Side-chain replacements in a minibinder against a response regulatory domain

The binder covers a largely hydrophobic surface, formed by two helical segments and a loop and edged with acidic side chains, on a response regulatory domain-containing protein from Alphaproteobacteria. It is a 72-residue helical minibinder that initially meets this surface mainly through its first and fourth helices. None of the designs has been made or assayed, and all structures and binding effects are predictions.

Target sequence: MTSSESPDLSNEDAPKAGPTPIADPLIGARVLIVEDDPFIALALEETLLDFGMLIVGVGRSISQAKILAQNAIFDIAVLDVNLGHETIDSVADLVADRNLPFVFTTGHGRAGLPEAHRDRAIVEKPFYVEEILRTLREELIKVS

Starting binder sequence: MSEKREELFEAFRRILSSGDDDDEKVEALFELYEEVADEEALEEARAVYEKFPDEGKKRRRFLHFLLFFFSQ

Predicted complex (target, then binder):
Amino acid sequence: MTSSESPDLSNEDAPKAGPTPIADPLIGARVLIVEDDPFIALALEETLLDFGMLIVGVGRSISQAKILAQNAIFDIAVLDVNLGHETIDSVADLVADRNLPFVFTTGHGRAGLPEAHRDRAIVEKPFYVEEILRTLREELIKVS
Amino acid sequence: MSEKREELFEAFRRILSSGDDDDEKVEALFELYEEVADEEALEEARAVYEKFPDEGKKRRRFLHFLLFFFSQ
């Protein structure tokens, strides 16, 4: 990519500051993913890595997810409400108790969400990349 | 998951993490999917891929397809 603009070096005053670019809150943000389907988890990992996030862990069971939610250092979590036949409630509670943001992924809208977290952000399946990214950005901005 | 599904998953992981360009990755994934799908299923998967915009960002089109396809 080349610039065709001729520099004006005659003046020490900057002519004008354009709008400051909005920093992308995804870049460098550490995400915990909880998803038991290995193909969905892989696609999420690749997508979020491509947009500059860091994957701190992937929990594929409630027991794995609880360990990560208690011990890992992360900025936001993505929690699948349907983790086998177990519910995501205890994991969501652990993340909330740490005052960290999270979003749910769901195939059944808000009906499947834990009652205590009914108003949290959701991303409905099937996933569109832009909807996942928009939702994560919004949640990260709220806590910054 | 079955032995074949585990082999498919590991092959998908390797293709996704490679340094290959997006066109090569997409074709490799469809060739791999052919091992477990009939022609009708393969044609459906390709049709789904074609629905996503090709705005000169082939990696984005590819990732959009993967997320949508696996989360159906």

Each round alters the working design, the best binder up to that point. Replacements always refer to binder residues.

Round 1. M1P changes a residue with no stable target contact, and H64Q changes a helix 4 histidine resting on target V129. The variant ranks higher and becomes the working design. Q64 packs against target Y128 and V129 and hydrogen-bonds to the backbone of F127 and V129, although binder F68 loses its backbone bond to F127. An amide can both donate and accept hydrogen bonds, which probably suits this exposed main chain.

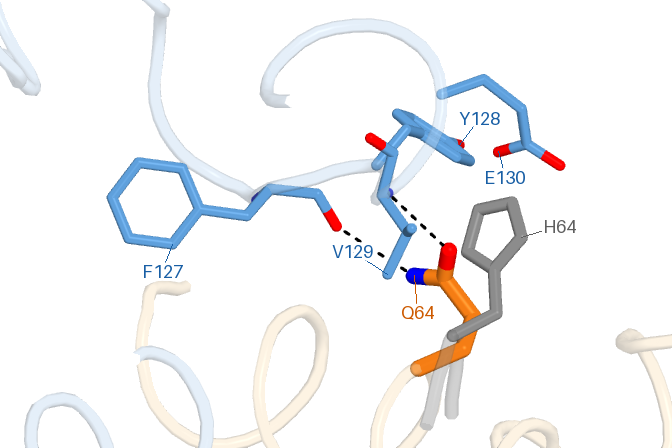
H64Q beside target F127, Y128, V129 and E130, with the old side chain gray, the new one orange and target residues blue. In every panel, a dashed line is a polar contact in that particular model; the text counts only contacts that most of the models share.

Round 2. Y49L alters a helix 3 residue that does not engage the target, while L63R replaces a helix 4 leucine lying against target E46. Predicted affinity is much lower, and both are dropped. The variant cannot be placed reliably, leaving it unclear whether the added charge or a disturbed fold is responsible.

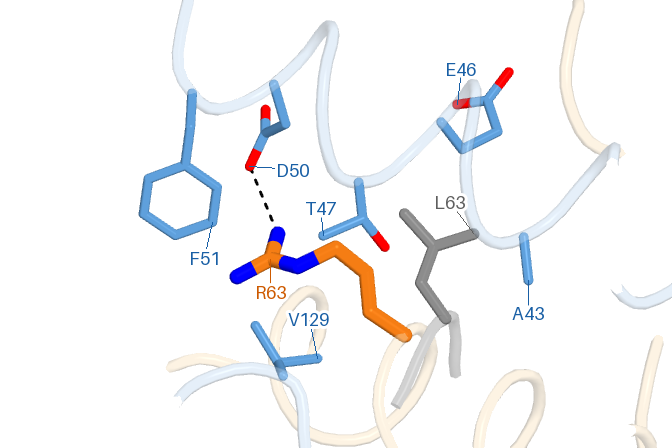
L63R with target E46, T47, D50 and F51.

Round 3. R5E replaces a helix 1 arginine touching target F39, and Y33F removes the hydroxyl from a helix 2 residue with no lasting contact. The pair comes out ahead in the prediction and is carried forward. E5 only grazes F39, but F33 now packs against it, and binder R59 and F70 gain packing with target D50 and I40, respectively. A less polar setting for the F39 ring may explain the gain.

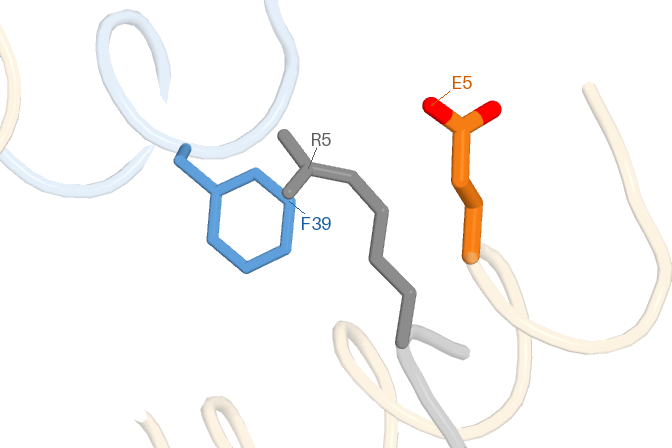
R5E next to target F39.

Round 4. R13K changes a helix 1 residue that brushes target L42. L67I changes a helix 4 leucine nestled among target A43, L44, T47, F127, V129 and I132. The result is a poorer predicted binder and is set aside. K13 packs against L42, but I67 no longer reaches I132, suggesting that a side chain branched nearer the backbone fills this pocket less deeply.

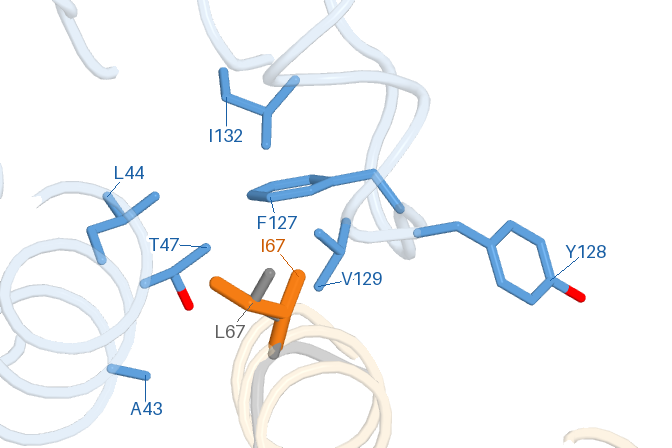
L67I among target A43, L44, T47, F127, V129 and I132.

Round 5. F9L replaces a helix 1 ring covering target P38, F39 and L42, and R59K replaces a helix 4 arginine salt-bridged to target E46 and D50. This variant ranks far lower. L9 keeps the same neighbours, whereas K59 pairs only with D50. Lysine may be unable to span both acids as arginine does, and leucine offers less surface than the ring.

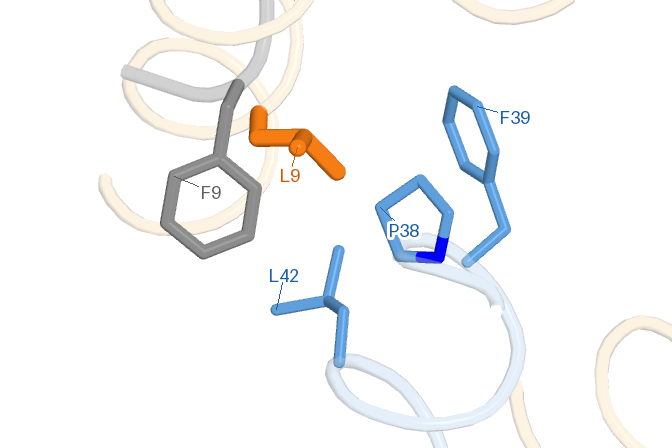
F9L with target P38, F39 and L42, the old binder superimposed on the new pose.

Round 6. L16I alters a helix 1 contact with target L42, and F70R alters a helix 4 contact with target F39 and I40. Predicted affinity is essentially unchanged, so the working design stays. Both new residues keep these partners, and I16 also reaches target E46. The aliphatic stem of arginine may stand in for the ring.

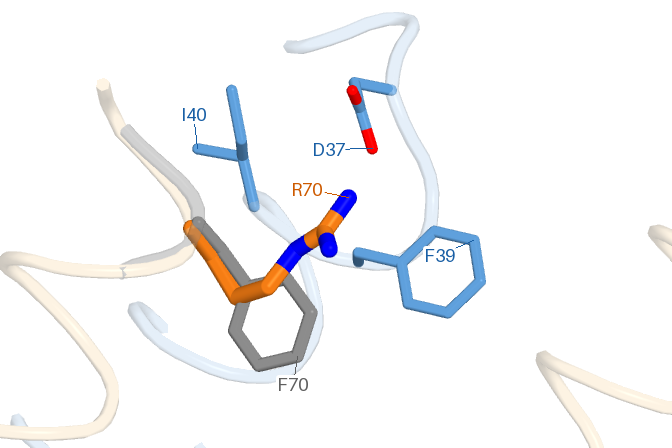
F70R near target D37, F39 and I40.

Round 7. F68W enlarges a helix 4 ring lying on target P126 and Y128. S71V replaces a serine that touches target K125 and hydrogen-bonds to the F127 backbone. Together they are predicted to destabilize the complex greatly. Both retain their packing partners, but the hydrogen bond disappears and binder L67 loses target T47 and I132. The missing hydroxyl or the added bulk may unseat the helix.

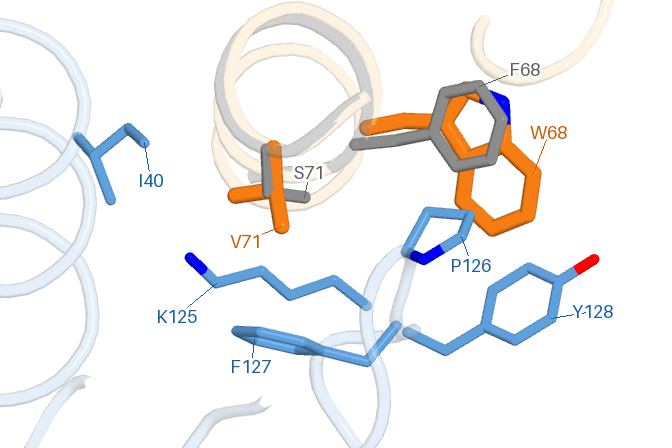
S71V and F68W with target K125, P126, F127 and Y128.

Round 8. L67I, at the leucine in the target's hydrophobic pocket, is combined with Q72W at the binder's last residue, which skims target P126. The variant falls far behind in the prediction. W72 settles against P126, while I67 again loses target I132. The contacts do not explain why the drop exceeds that of round 4.

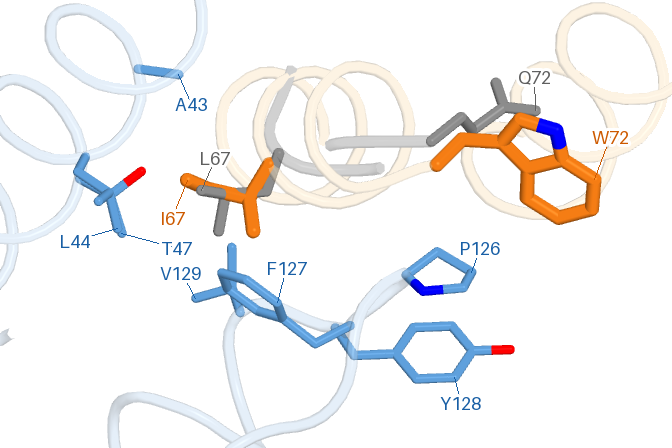
L67I and Q72W with target L44, T47, P126 and F127.

Round 9. R13S shortens the residue grazing target L42, and L63S shortens a leucine now lying across target E46, T47 and D50. Predicted affinity is far lower. S63 keeps only a marginal contact with T47, and binder L66 loses target E46. Serine is probably too small to cover this stretch of the target helix.

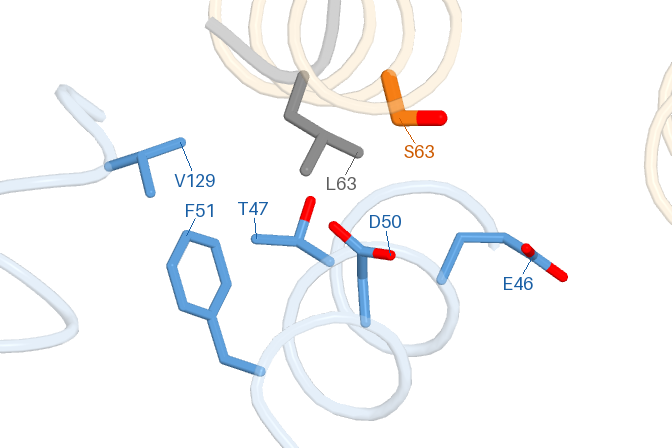
L63S facing target E46, T47 and D50.

Round 10. R13Q changes the same light contact with target L42, while R59A replaces the arginine bridging target E46 and D50. This is a much poorer predicted binder, with no dependable bound arrangement. Alanine cannot form either salt bridge, a plausible cause that agrees with round 5.

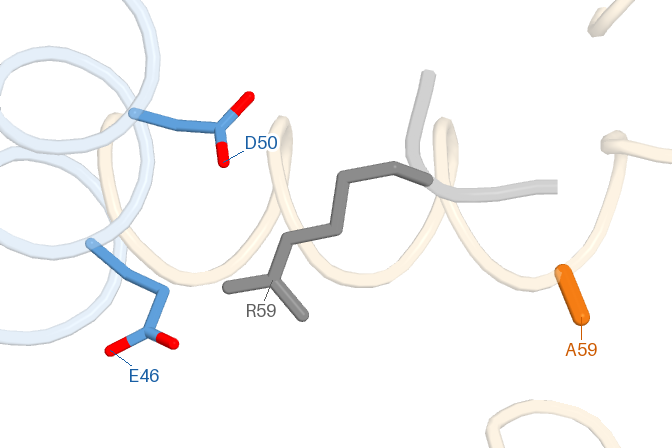
R59A with target E46 and D50, the variant overlaid on the earlier design's pose.

Round 11. F12I replaces a helix 1 ring touching target F39 and L42, and Q64K replaces the glutamine bonded to the backbone of target F127 and V129. The design ranks much lower. K64 forms a salt bridge with target E130 but lacks the backbone bonds, and I12 loses L42. The new charge pair apparently cannot offset these losses.

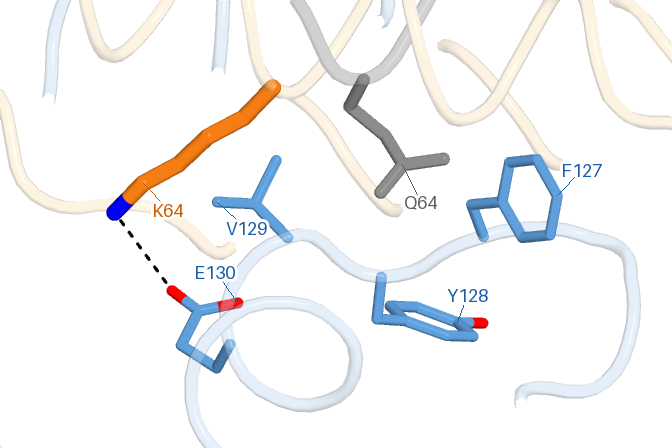
Q64K beside target F127, Y128, V129 and E130.

Round 12. F12Y adds a hydroxyl to the ring on target F39 and L42, and S17E changes a helix 1 residue with no persistent target contact. The pair is predicted to stabilize the complex and enters the working design. Y12 keeps the packing and adds hydrogen bonds to the backbone of target F39 and A43. E17 stays out of contact, so tyrosine is the likelier contributor, though neither is tried alone.

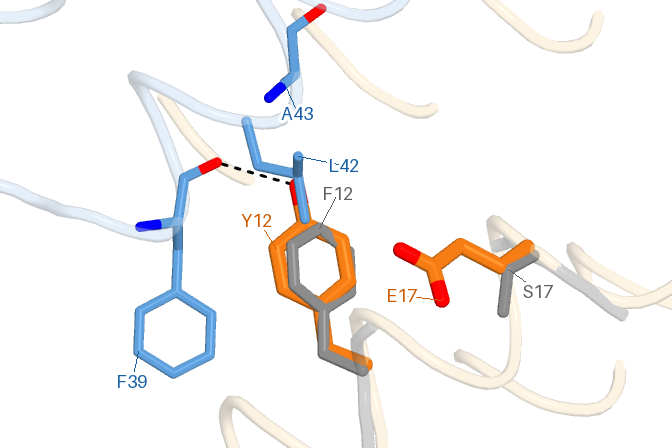
F12Y and S17E with target F39, L42 and A43.

Round 13. L32A in helix 2 and V36I in the following loop change residues that do not steadily touch the target. Predicted affinity is much lower. The new residues make no stable contact either, yet binder R13 loses target L42, and binder L66 loses target A43 and E46. Altered packing within the binder may shift its interface helices.

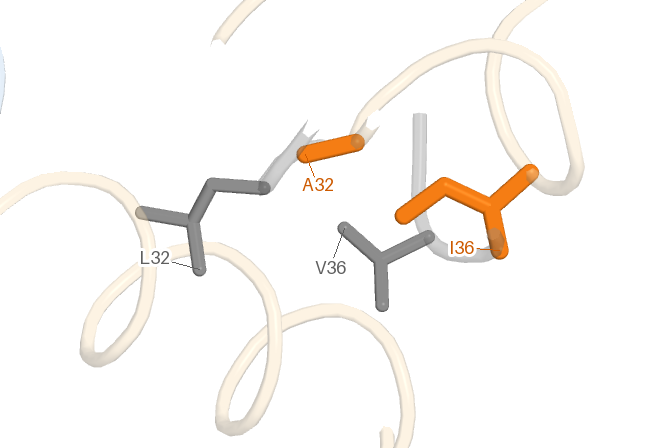
L32A and V36I, with no target residue near enough to be drawn.

Round 14. F9I replaces the ring over target P38, F39 and L42, and L67F replaces the pocket leucine that reaches target I132. The variant comes out far behind in the prediction. No trustworthy complex emerges, so crowding of the pocket and loss of ring surface are only possible explanations.

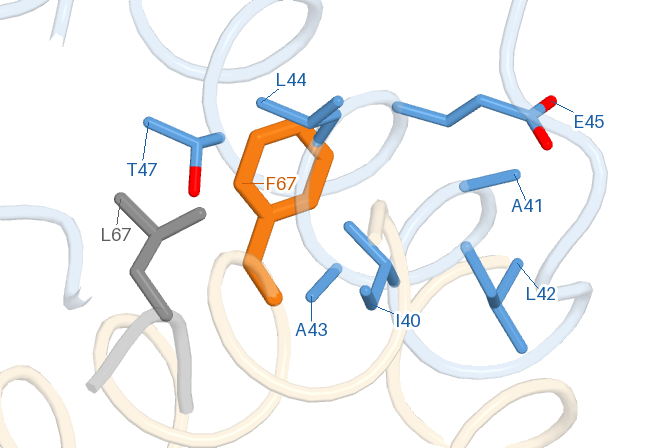
L67F near target A43, L44 and T47, the variant overlaid on the earlier design's pose.

Round 15. L8V shortens a helix 1 contact with target F39, and L63R replaces the leucine on target E46, T47 and D50. The pair ranks far lower. As in round 2, the binder's placement is uncertain, which casts suspicion on the shared L63R.

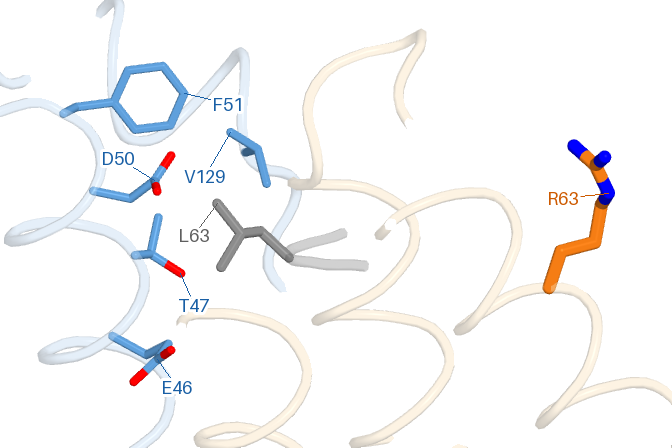
L63R with target E46, T47 and D50, the variant superimposed on the earlier design's pose.

Round 16. L63R and L67I change leucines one helical turn apart, the first on target E46, T47 and D50 and the second in the pocket. They are predicted to destabilize the complex severely. R63 forms salt bridges with E46 and D50, but I67 retains only target A43 and F127, and binder Y12 loses its hydrogen bonds. Accommodating the long arginine may lever the binder away.

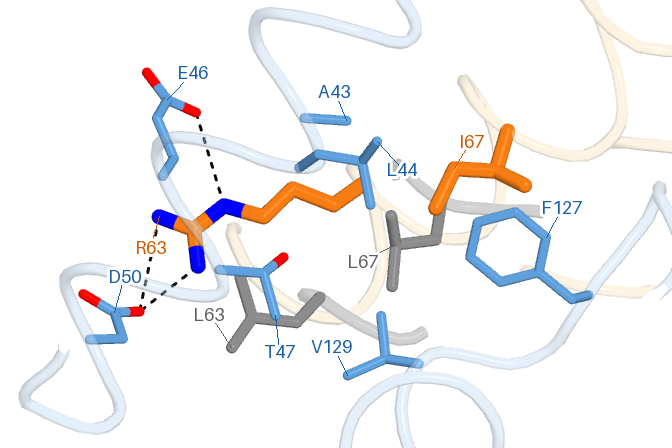
L67I and L63R with target A43, E46, T47, D50 and F127.

Round 17. E34R reverses a helix 2 charge that has no regular target partner, and L67I again replaces the pocket leucine. The result is a far poorer predicted binder. Its position on the target is unresolved, so contacts cannot apportion the loss, although every variant carrying I67 has ranked lower.

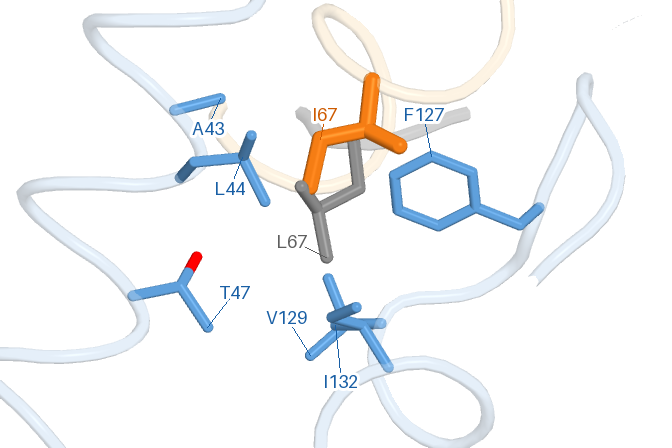
L67I with target A43, L44, T47, F127, V129 and I132.

Round 18. L67P replaces the pocket leucine, and F70L replaces a ring resting on target F39. Predicted affinity is far lower, and the model settles on no reliable complex. Proline lacks a backbone amide hydrogen and probably distorts helix 4 while leaving the pocket underfilled.

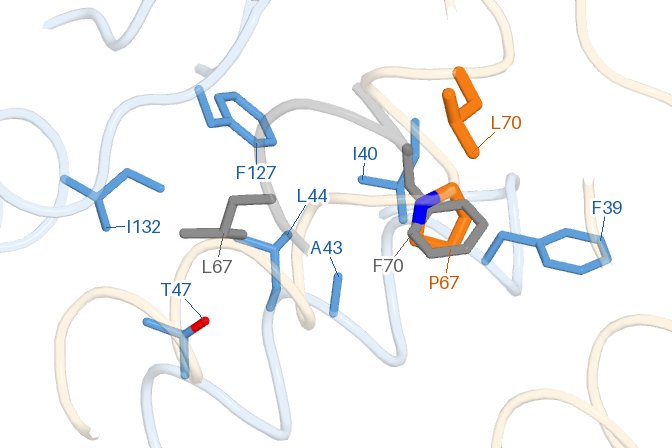
L67P and F70L with target F39, L44, F127 and I132, the variant overlaid on the earlier design's pose.

Round 19. E5L changes a residue at the fringe of target F39, and L63Q changes the leucine across target E46, T47 and D50. The variant ranks much lower. L5 packs against F39, but Q63 keeps only T47, and binder L67 loses target I132. As with serine and arginine, a polar side chain at position 63 seems to seat the helix less well.

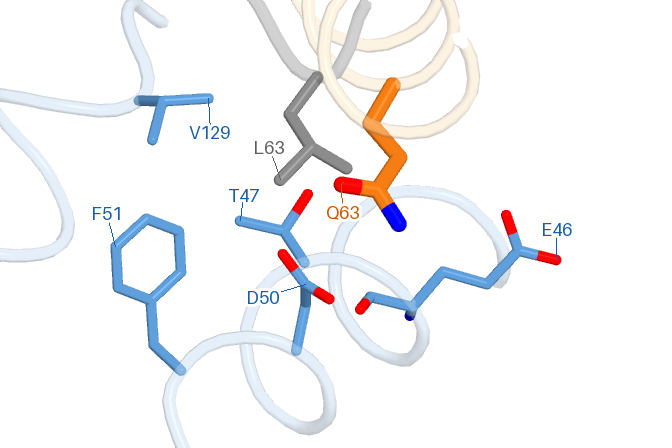
L63Q facing target E46, T47 and D50.

The best design is that of round 12, which carries M1P, R5E, F12Y, S17E, Y33F and H64Q. It ranks far higher than the starting binder, and its interface is predicted with confidence.

Final binder sequence: PSEKEEELFEAYRRILESGDDDDEKVEALFELFEEVADEEALEEARAVYEKFPDEGKKRRRFLQFLLFFFSQ

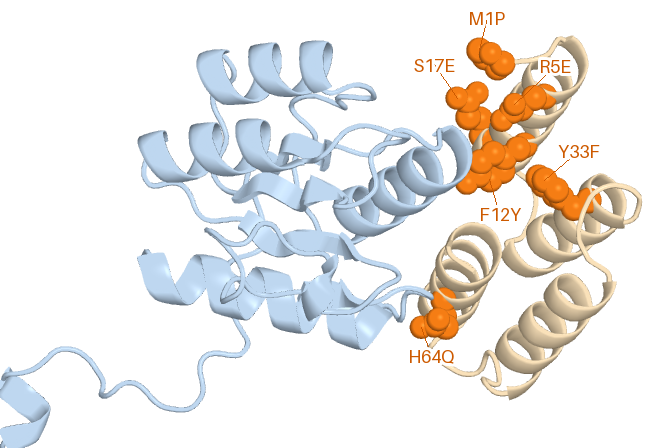
The final complex, with the target pale blue, the binder pale orange and side chains that differ from the start as orange spheres.

Because replacements come in pairs, preferences at single positions are inferences. The predictions favor leucine at binder position 67, reaching into the pocket as far as target I132, and leucine at 63, despite its acidic neighbours. They also favor aromatic rings at binder positions 9, 12 and 33 around target F39. The preferred polar groups have specific partners: binder Y12, Q64 and S71 hydrogen-bond to the target backbone, and binder R59 spans target E46 and D50. Binder positions 16 and 70 appear more tolerant. The changes to avoid, as modelled, are polar residues at 63, other shapes at 67, shorter side chains at 59, loss of the hydrogen bonds to the target backbone, and disturbance of the binder's own packing around 32 and 36.